Interviewer: Which surface of the target does the binder cover?

Designer: A patch of strands, loops and a short helix on the tRNA methyltransferase TrmO, which the minibinder meets mainly with three strands. All the structures and binding outcomes here are computational predictions, not experimental measurements.

Interviewer: The target sequence is: MKIEPIGIVHSAVKEGVDENWGPVVAEIHLRQEYADGLIGLQEFSHILVVYYMDRSTFDAGGDLVRRPQGRSDMPDIGIFAQRAKHRPNPIGITCAKLIDIEGAIIRVQGLDAIDYTPVLDVKPHFPAFDSPANPQVPAWVNKLMATYF

The starting binder is: GKKKRSSFILSLEDEERDVYYFAYAEFEDKKLKKFDFFYSGQKKLEKKDKEALKEAFEILKKLLIEELKKNGIELSEEEIKDIDSHPLFKKLLN

Modelled complex:
């Protein structure tokens, strides 16, 4: 299986944090050769960014089941039932607000990727794919996410 | 034993041309598996910008080699030759 980055994140956020991602404005610097692939994307208010947390580690003995953010007020949760970075393939997926596109440069708000994060893919946000009506989640999710964005 | 993978990403800003240049390298057990060089900006570089692209590549290659040394990785002559034959670099210099 062969997956290559299509671009790199530029952000003022240099280190991972667990809060206040909502106002963060970042750029995705796409390979110039892929710039024409962005035609039409400017009509969407939101896009999905698929990125690789290349600095993350994974140890099945310790990371397969963890408390979200390591918090004592969180239950032990399997890695596939949460969005933590210490996972077998450290892929992140975030729906971010699209600010603008200039050439190969995409500006977004609310992307929780640090500076120099490789980007694997970008897709437009489609409600039919990405926004199910009336979702149910465990109560700890709302508690965990209260200050994240 | 155990396979160790690492990746390295370096960038360089060209304020005059309003572009960024990137070098990306992946290693497995200290052996080069993938190397890539590209640029990103508001508009495509033109033929007149060929020397700037060449300079950026050489600067990023030098910086990459220095960063690899810090991490206990030295490129073989063959690996350096592979990097120097990267398609974008080769096409722009020919």
């Amino acid at each position: 299986m062969k997956i290559e980055p299509i671009g790199i994140v530029h952000s003022a956020v240099k280190e991972g944090v667990d809060e206040n991602w909502g106002p963060v404005v970042a750029e995705i610097h796409l390979r110039q050769e892929y710039a024409d692939g962005l035609i039409g994307l400017q009509e969407f208010s939101h896009i999905l960014v698929v990125y690789y947390m290349d600095r993350s580690t994974f140890d099945a003995g310790g990371d397969l089941v963890r408390r979200p953010q390591g918090r004592s007020d969180m239950p032990d949760i399997g890695i596939f039932a949460q969005r933590a970075k210490h996972r077998p393939n450290p892929i992140g997926i975030t729906c971010a607000k699209l600010i603008d596109i200039e050439g190969a440069i995409i500006r977004v708000q609310g992307l929780d990727a640090i500076d120099y994060t490789p980007v694997l893919d970008v897709k437009p946000h489609f409600p039919a794919f990405d926004s199910p009506a009336n979702p149910q989640v465990p109560a700890w999710v709302n508690k965990l996410m209260a200050t994240y964005f | 034993g155990k396979k160790k993978r690492s990746s390295f990403i370096l960038s360089l800003e060209d304020e005059e041309r309003d572009v960024y240049y990137f070098a990306y390298a992946e290693f497995e057990d200290k052996k080069l598996k993938k190397f890539d060089f590209f640029y990103s900006g508001q508009k495509k570089l033109e033929k007149k910008d060929k020397e700037a692209l060449k300079e950026a590549f050489e600067i990023l290659k030098k910086l990459l080699i220095e960063e690899l040394k810090k991490n206990g990785i030295e490129l073989s002559e063959e690996e350096i030759k592979d990097i120097d034959s990267h398609p974008l670099f080769k096409k722009l210099l020919n």

Each variant is compared with the parent sequence, the best binder so far. What about Ile9Leu, Lys34Tyr and Gly41Thr?

Designer: Ile9 rests on target Ile8, Tyr116 and Pro118, and Lys34 on target Glu4. The backbone of loop residue Gly41 hydrogen-bonds to target Gln32 and Ala104. The variant ranks far worse, with no reliable pose. Threonine may crowd that loop, though all three mutations are suspects.

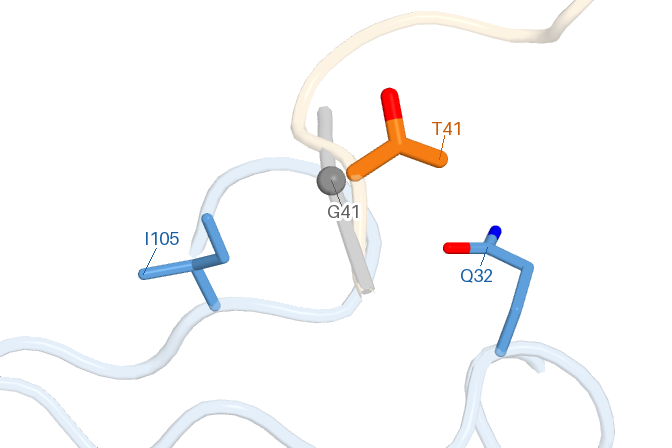
Gly41Thr near target Gln32 and Ile105, with the old side chain gray, the new orange and the target blue. Throughout, dashed lines are the polar contacts of just the one model drawn; the description keeps to bonds found in a majority of the models.

Interviewer: And Tyr20Trp with Phe38Tyr?

Designer: Tyr20 lies against target His10 and His29, and Phe38 against target Arg31. This ranks worse and cannot be placed with confidence. Either larger side chain might fit poorly.

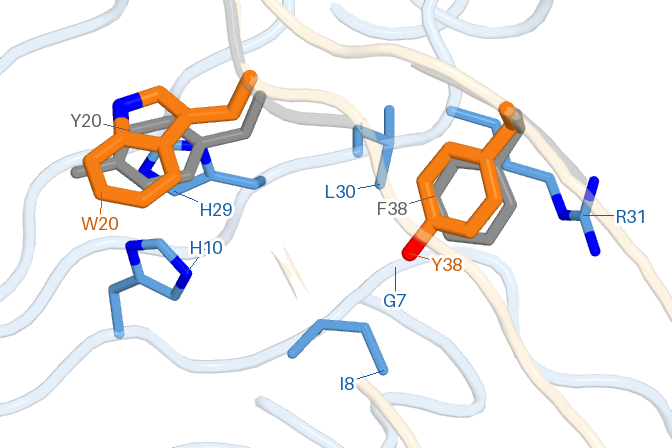
Tyr20Trp and Phe38Tyr near target His10, His29 and Arg31.

Interviewer: What does Gly41Asp do alone?

Designer: It replaces the glycine bonded to target Gln32 and Ala104, and is inferior by the score. The pose becomes uncertain. Such close backbone contact probably leaves little room for a side chain.

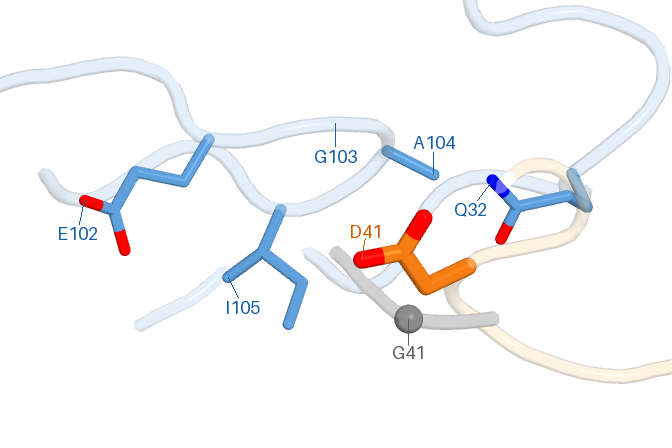
Gly41Asp laid onto the parent pose, near target Gln32 and Ala104.

Interviewer: And Ser40Ile?

Designer: Ser40 touches target His29 and hydrogen-bonds to the backbone of target Leu30. Isoleucine ranks worse, again without a dependable pose, presumably because it adds bulk and lacks the hydroxyl.

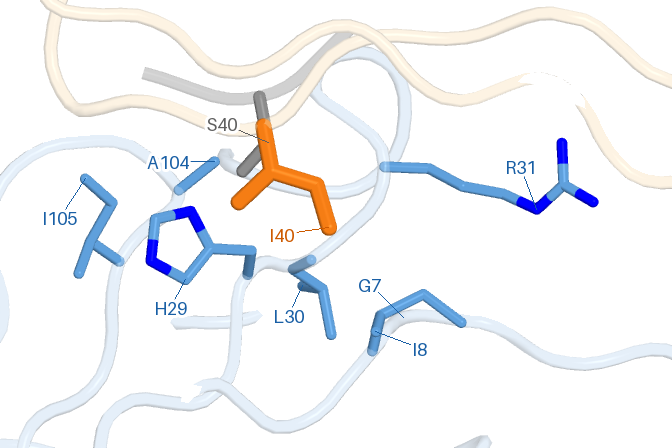
Ser40Ile laid onto the parent pose, near target His29 and Leu30.

Interviewer: How about Lys30Gly with Lys34Leu?

Designer: Lys30 has no stable target contact, while Lys34 leans on target Glu4. The variant ranks about level, so the parent stays. Leucine keeps that contact, suggesting the charge is dispensable.

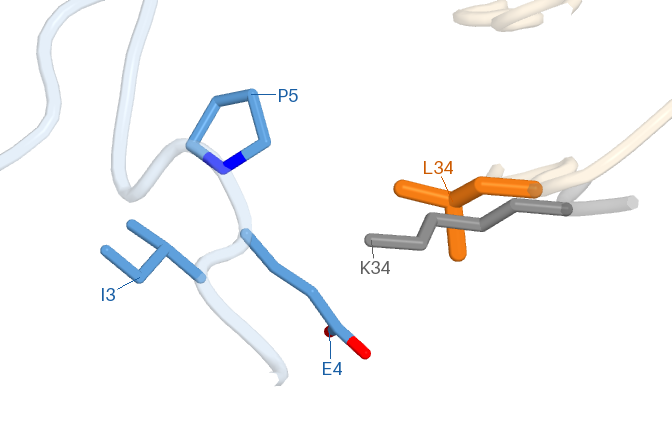
Lys34Leu beside target Ile3, Glu4 and Pro5.

Interviewer: Phe22Met and Lys43Met?

Designer: Phe22 covers target Ile8, His10 and His29, and Lys43 grazes target Gln32. The pair ranks worse. The binder shifts, with Met22 on target Pro5 and Met43 out of contact. A flat ring may help hold the original position.

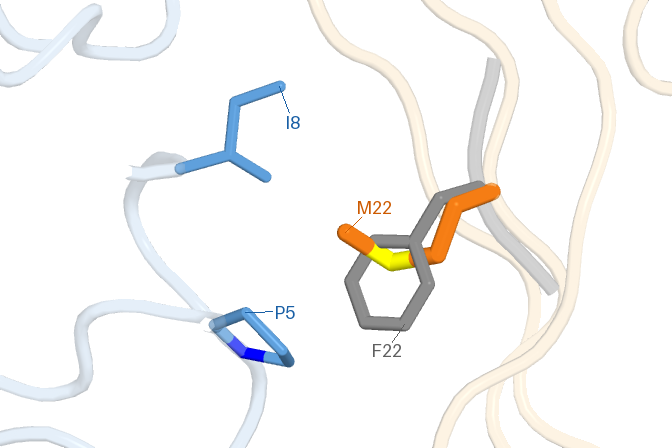
Phe22Met near target Pro5 and Ile8, with the old binder laid onto the new pose.

Interviewer: What about Ile9Thr, Ser11Val and Phe38Glu?

Designer: Ile9 sits on the hydrophobic patch around target Ile8, Ser11 hydrogen-bonds to target Tyr116, and Phe38 meets target Arg31. By the score, this is inferior. In a changed pose, Thr9 makes only glancing contacts, Val11 meets target Arg31 and Glu38 meets target Tyr116. Losing hydrophobic surface and a hydrogen bond together may explain the move.

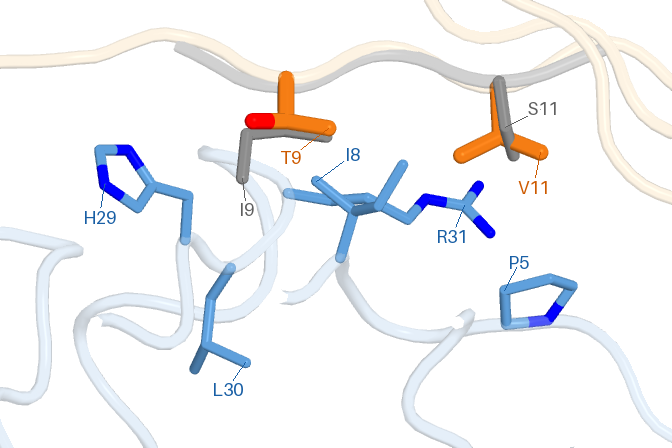
Ile9Thr and Ser11Val near target Ile8 and Arg31, with the old binder laid onto the new pose.

Interviewer: Glu13Lys with Gln42Lys?

Designer: Glu13 makes no lasting contact, and Gln42 hydrogen-bonds to target Glu102. This ranks better and becomes the parent sequence. Lys42 forms a salt bridge with that glutamate, the likely benefit, since Lys13 stays clear of the target.

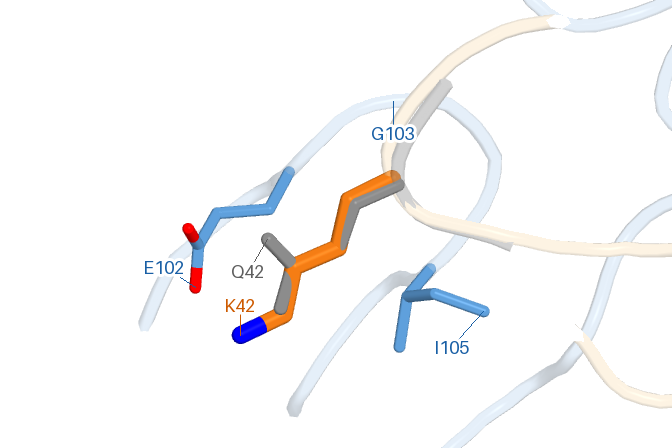
Gln42Lys beside target Glu102.

Interviewer: And Ile9Val, Ser11Glu and Lys31Asn?

Designer: Ile9 touches target Ile8, Tyr116 and Pro118, Ser11 bonds to that tyrosine, and Lys31 has no steady partner. The variant is superior by the score, and all three carry forward. Val9 gives up target Pro118 and Phe22 loses target His10, but Glu11 hydrogen-bonds to both target His10 and Tyr116. Its longer reach may be what helps.

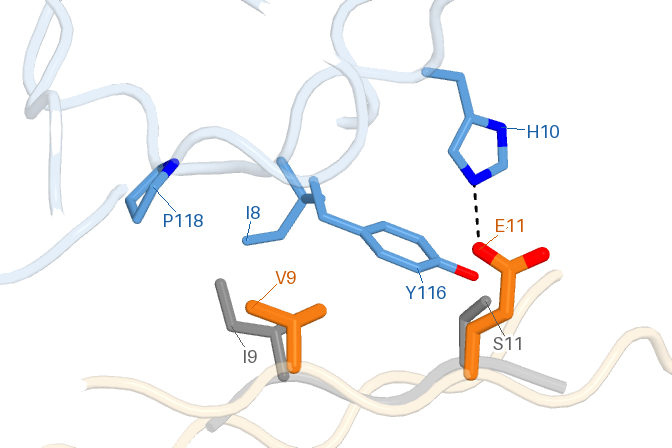
Ile9Val and Ser11Glu near target Ile8, His10, Tyr116 and Pro118.

Interviewer: What happens with Glu11Asp, Lys43Leu and Lys44Met?

Designer: Glu11 makes those two bonds, while both lysines skim target Gln32. The result ranks worse. Asp11 keeps both bonds, but the mutated loop residues lose contact, as do Gly41 with target Ala104 and Lys42 with target Glu102. That points toward a disturbed loop.

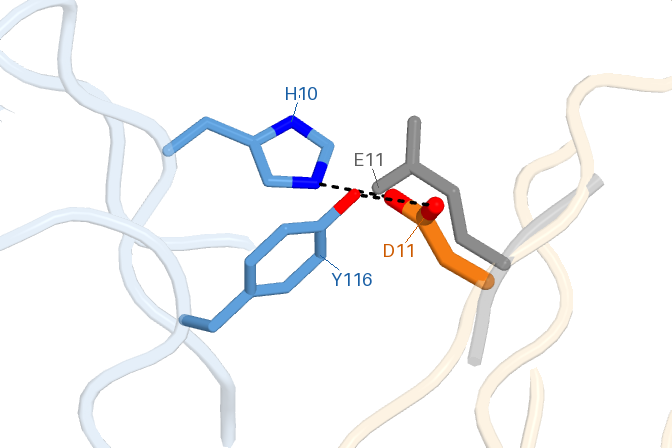
Glu11Asp beside target His10 and Tyr116.

Interviewer: Ser7Thr and Phe22His?

Designer: Ser7 hydrogen-bonds to target Asp54, and Phe22 rests on target Ile8 and His29. The ranking hardly changes, and neither is kept. Thr7 retains the bond and adds packing, while His22 holds target His29 but loses Ile8. Gains and losses may cancel.

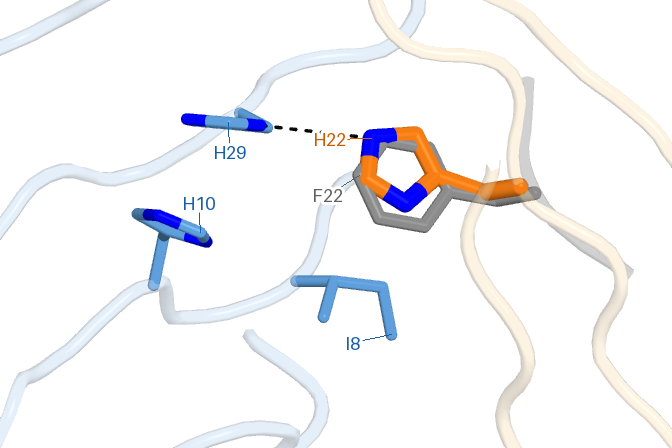
Phe22His near target Ile8, His10 and His29.

Interviewer: How about Phe38Arg with Ser85Phe?

Designer: Phe38 now lies against target Ile8 and Arg31, while Ser85, in a helix, has no regular contact. This is far inferior by the score. Phe85 stays off the target, but Arg38 loses target Ile8 and brings positive charge beside target Arg31, so repulsion is plausible.

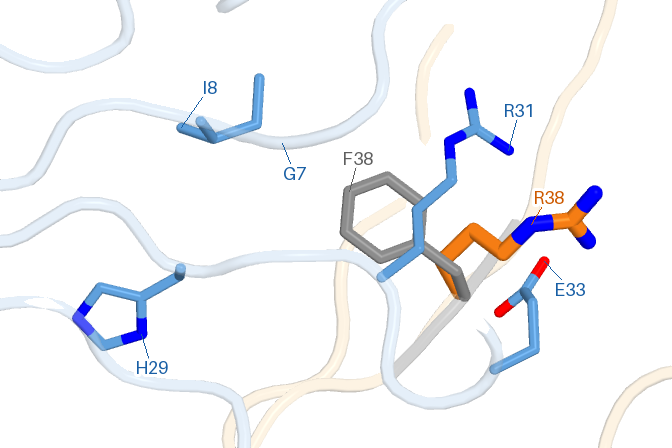
Phe38Arg near target Ile8 and Arg31.

Interviewer: And Ser40Asn with Lys43Val?

Designer: Ser40 meets target His29 and Leu30, and Lys43 brushes target Gln32. The variant ranks worse. Yet Asn40 keeps its contacts and adds a hydrogen bond to target His29, and Val43 still brushes target Gln32. The contacts don't explain this outcome.

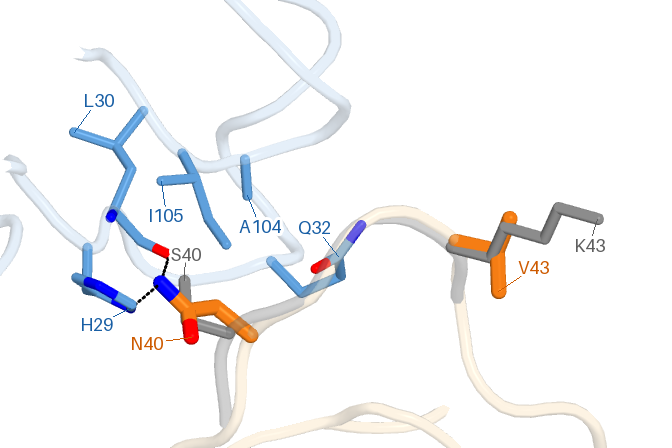
Ser40Asn and Lys43Val near target His29, Leu30 and Gln32.

Interviewer: What about Lys34Leu with Leu88Lys?

Designer: In this parent, Lys34 hydrogen-bonds to the backbone of target Ile3, and Leu88 has no steady contact. The pair ranks better and is kept. Leu34 settles against target Lys2 and Glu4, Phe38 gains target Gly7, and Glu11 loses its bond to target Tyr116. Lys88 finds no stable partner, but Lys34Leu brought no gain in its earlier pairing, so the credit is uncertain.

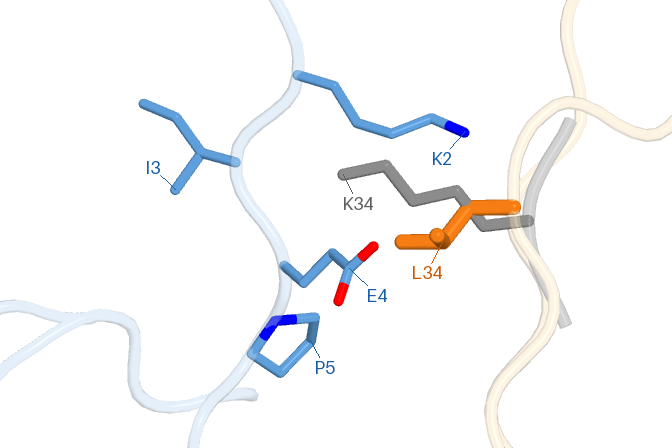
Lys34Leu beside target Lys2 and Glu4.

Interviewer: And Phe22Tyr alone?

Designer: Phe22 sits on target Ile8 and His29. Tyrosine is superior by the score, giving a new parent sequence. It preserves both contacts and hydrogen-bonds to target His29, so the hydroxyl probably adds a polar link at no cost to packing.

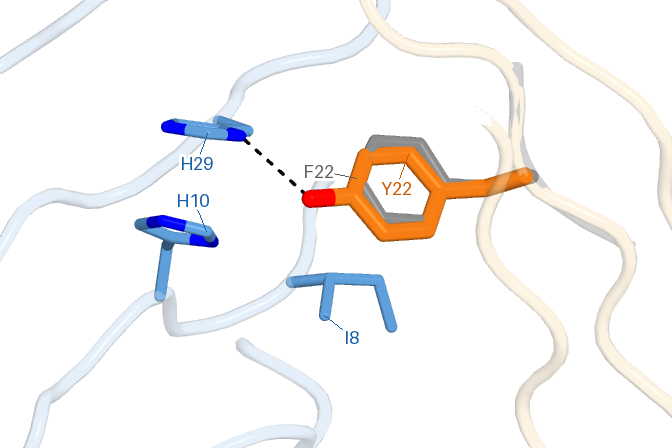
Phe22Tyr near target Ile8, His10 and His29.

Interviewer: Val9Trp with Tyr20Asn?

Designer: Val9 touches target Ile8 and Tyr116, and Tyr20 covers target His10 and His29. This ranks far worse. Trp9 reaches target Pro5 and Pro118 too, but Asn20 scarcely meets the histidines, and Phe38 loses target Ile8. The missing ring, crowding by tryptophan, or both could be responsible.

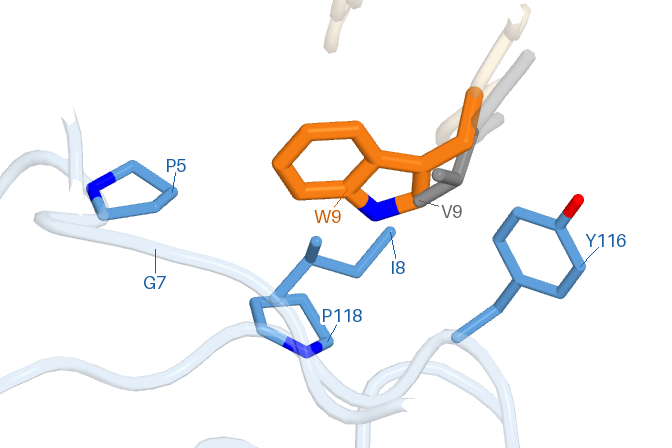
Val9Trp near target Pro5, Ile8, Tyr116 and Pro118.

Interviewer: What about Glu11Ile and Tyr22Phe?

Designer: Glu11 hydrogen-bonds to target His10, and Tyr22 to target His29. By the score, the variant is far inferior. The binder repositions, with Ile11 on target Pro5 and Arg31, and Phe22 on target Pro5, Ile8 and Pro118. Earlier parents hold their pose with Phe22, which casts suspicion on Ile11.

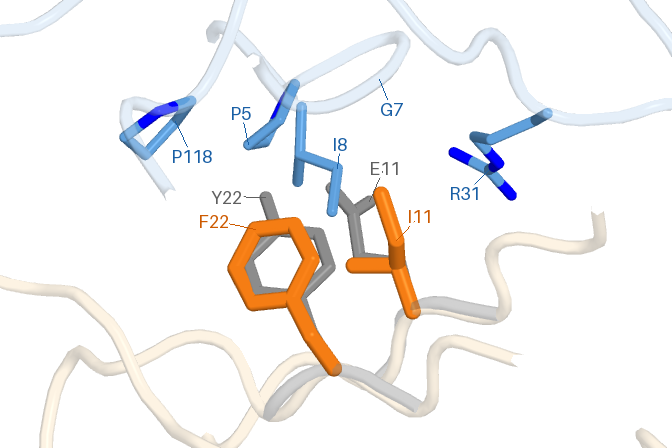
Glu11Ile and Tyr22Phe near target Pro5, Ile8 and Arg31, with the old binder laid onto the new pose.

Interviewer: And Tyr24Val with Phe38Leu?

Designer: Tyr24 lies on target Pro5 and Pro118, and Phe38 spans target Gly7, Ile8 and Arg31. The pair ranks worse. Val24 only skims target Ile8, and Leu38 keeps just target Arg31. Smaller side chains seem to leave this surface underfilled.

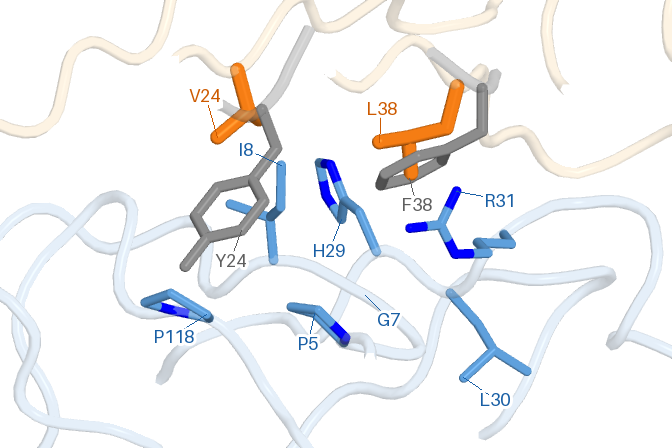
Tyr24Val and Phe38Leu near target Pro5, Ile8, Arg31 and Pro118.

Interviewer: Which design comes out best overall?

Designer: The one that adds Phe22Tyr to Ile9Val, Ser11Glu, Glu13Lys, Lys31Asn, Lys34Leu, Gln42Lys and Leu88Lys. It ranks far better than the start, with a confidently predicted interface.

Its sequence is: GKKKRSSFVLELKDEERDVYYYAYAEFEDKNLKLFDFFYSGKKKLEKKDKEALKEAFEILKKLLIEELKKNGIELSEEEIKDIDSHPKFKKLLN

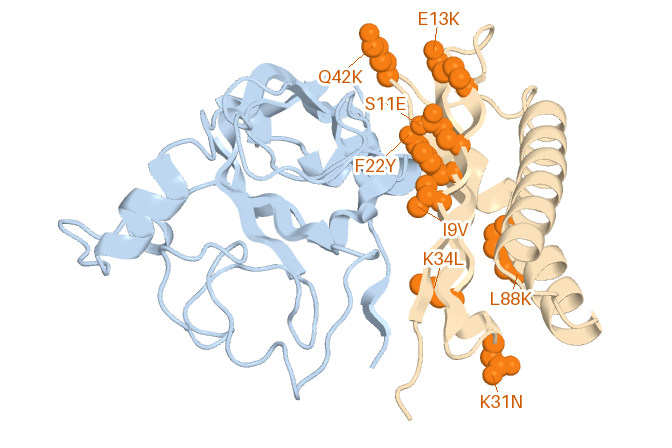
The final complex, with the target pale blue, the binder pale orange and the changed side chains as orange spheres.

Interviewer: What does this target want from a binder?

Designer: The predictions favor aromatic rings across the binder's strands: Tyr20 and Tyr22 over the target's histidines, Tyr24 on its prolines, and Phe38 between its Ile8 and Arg31. They favor a modest hydrophobic side chain at binder position 9, a hydrogen-bonding one such as glutamate at 11, and lysine at 42 facing target Glu102. Ser40 and Gly41 are best left small, where the binder bonds to the target's backbone.

They disfavor bulk at those two positions, positive charge at 38, and non-aromatic replacements for the rings. Only Gly41Asp, Ser40Ile and Phe22Tyr appear alone, so the other preferences are inferred from combined mutations.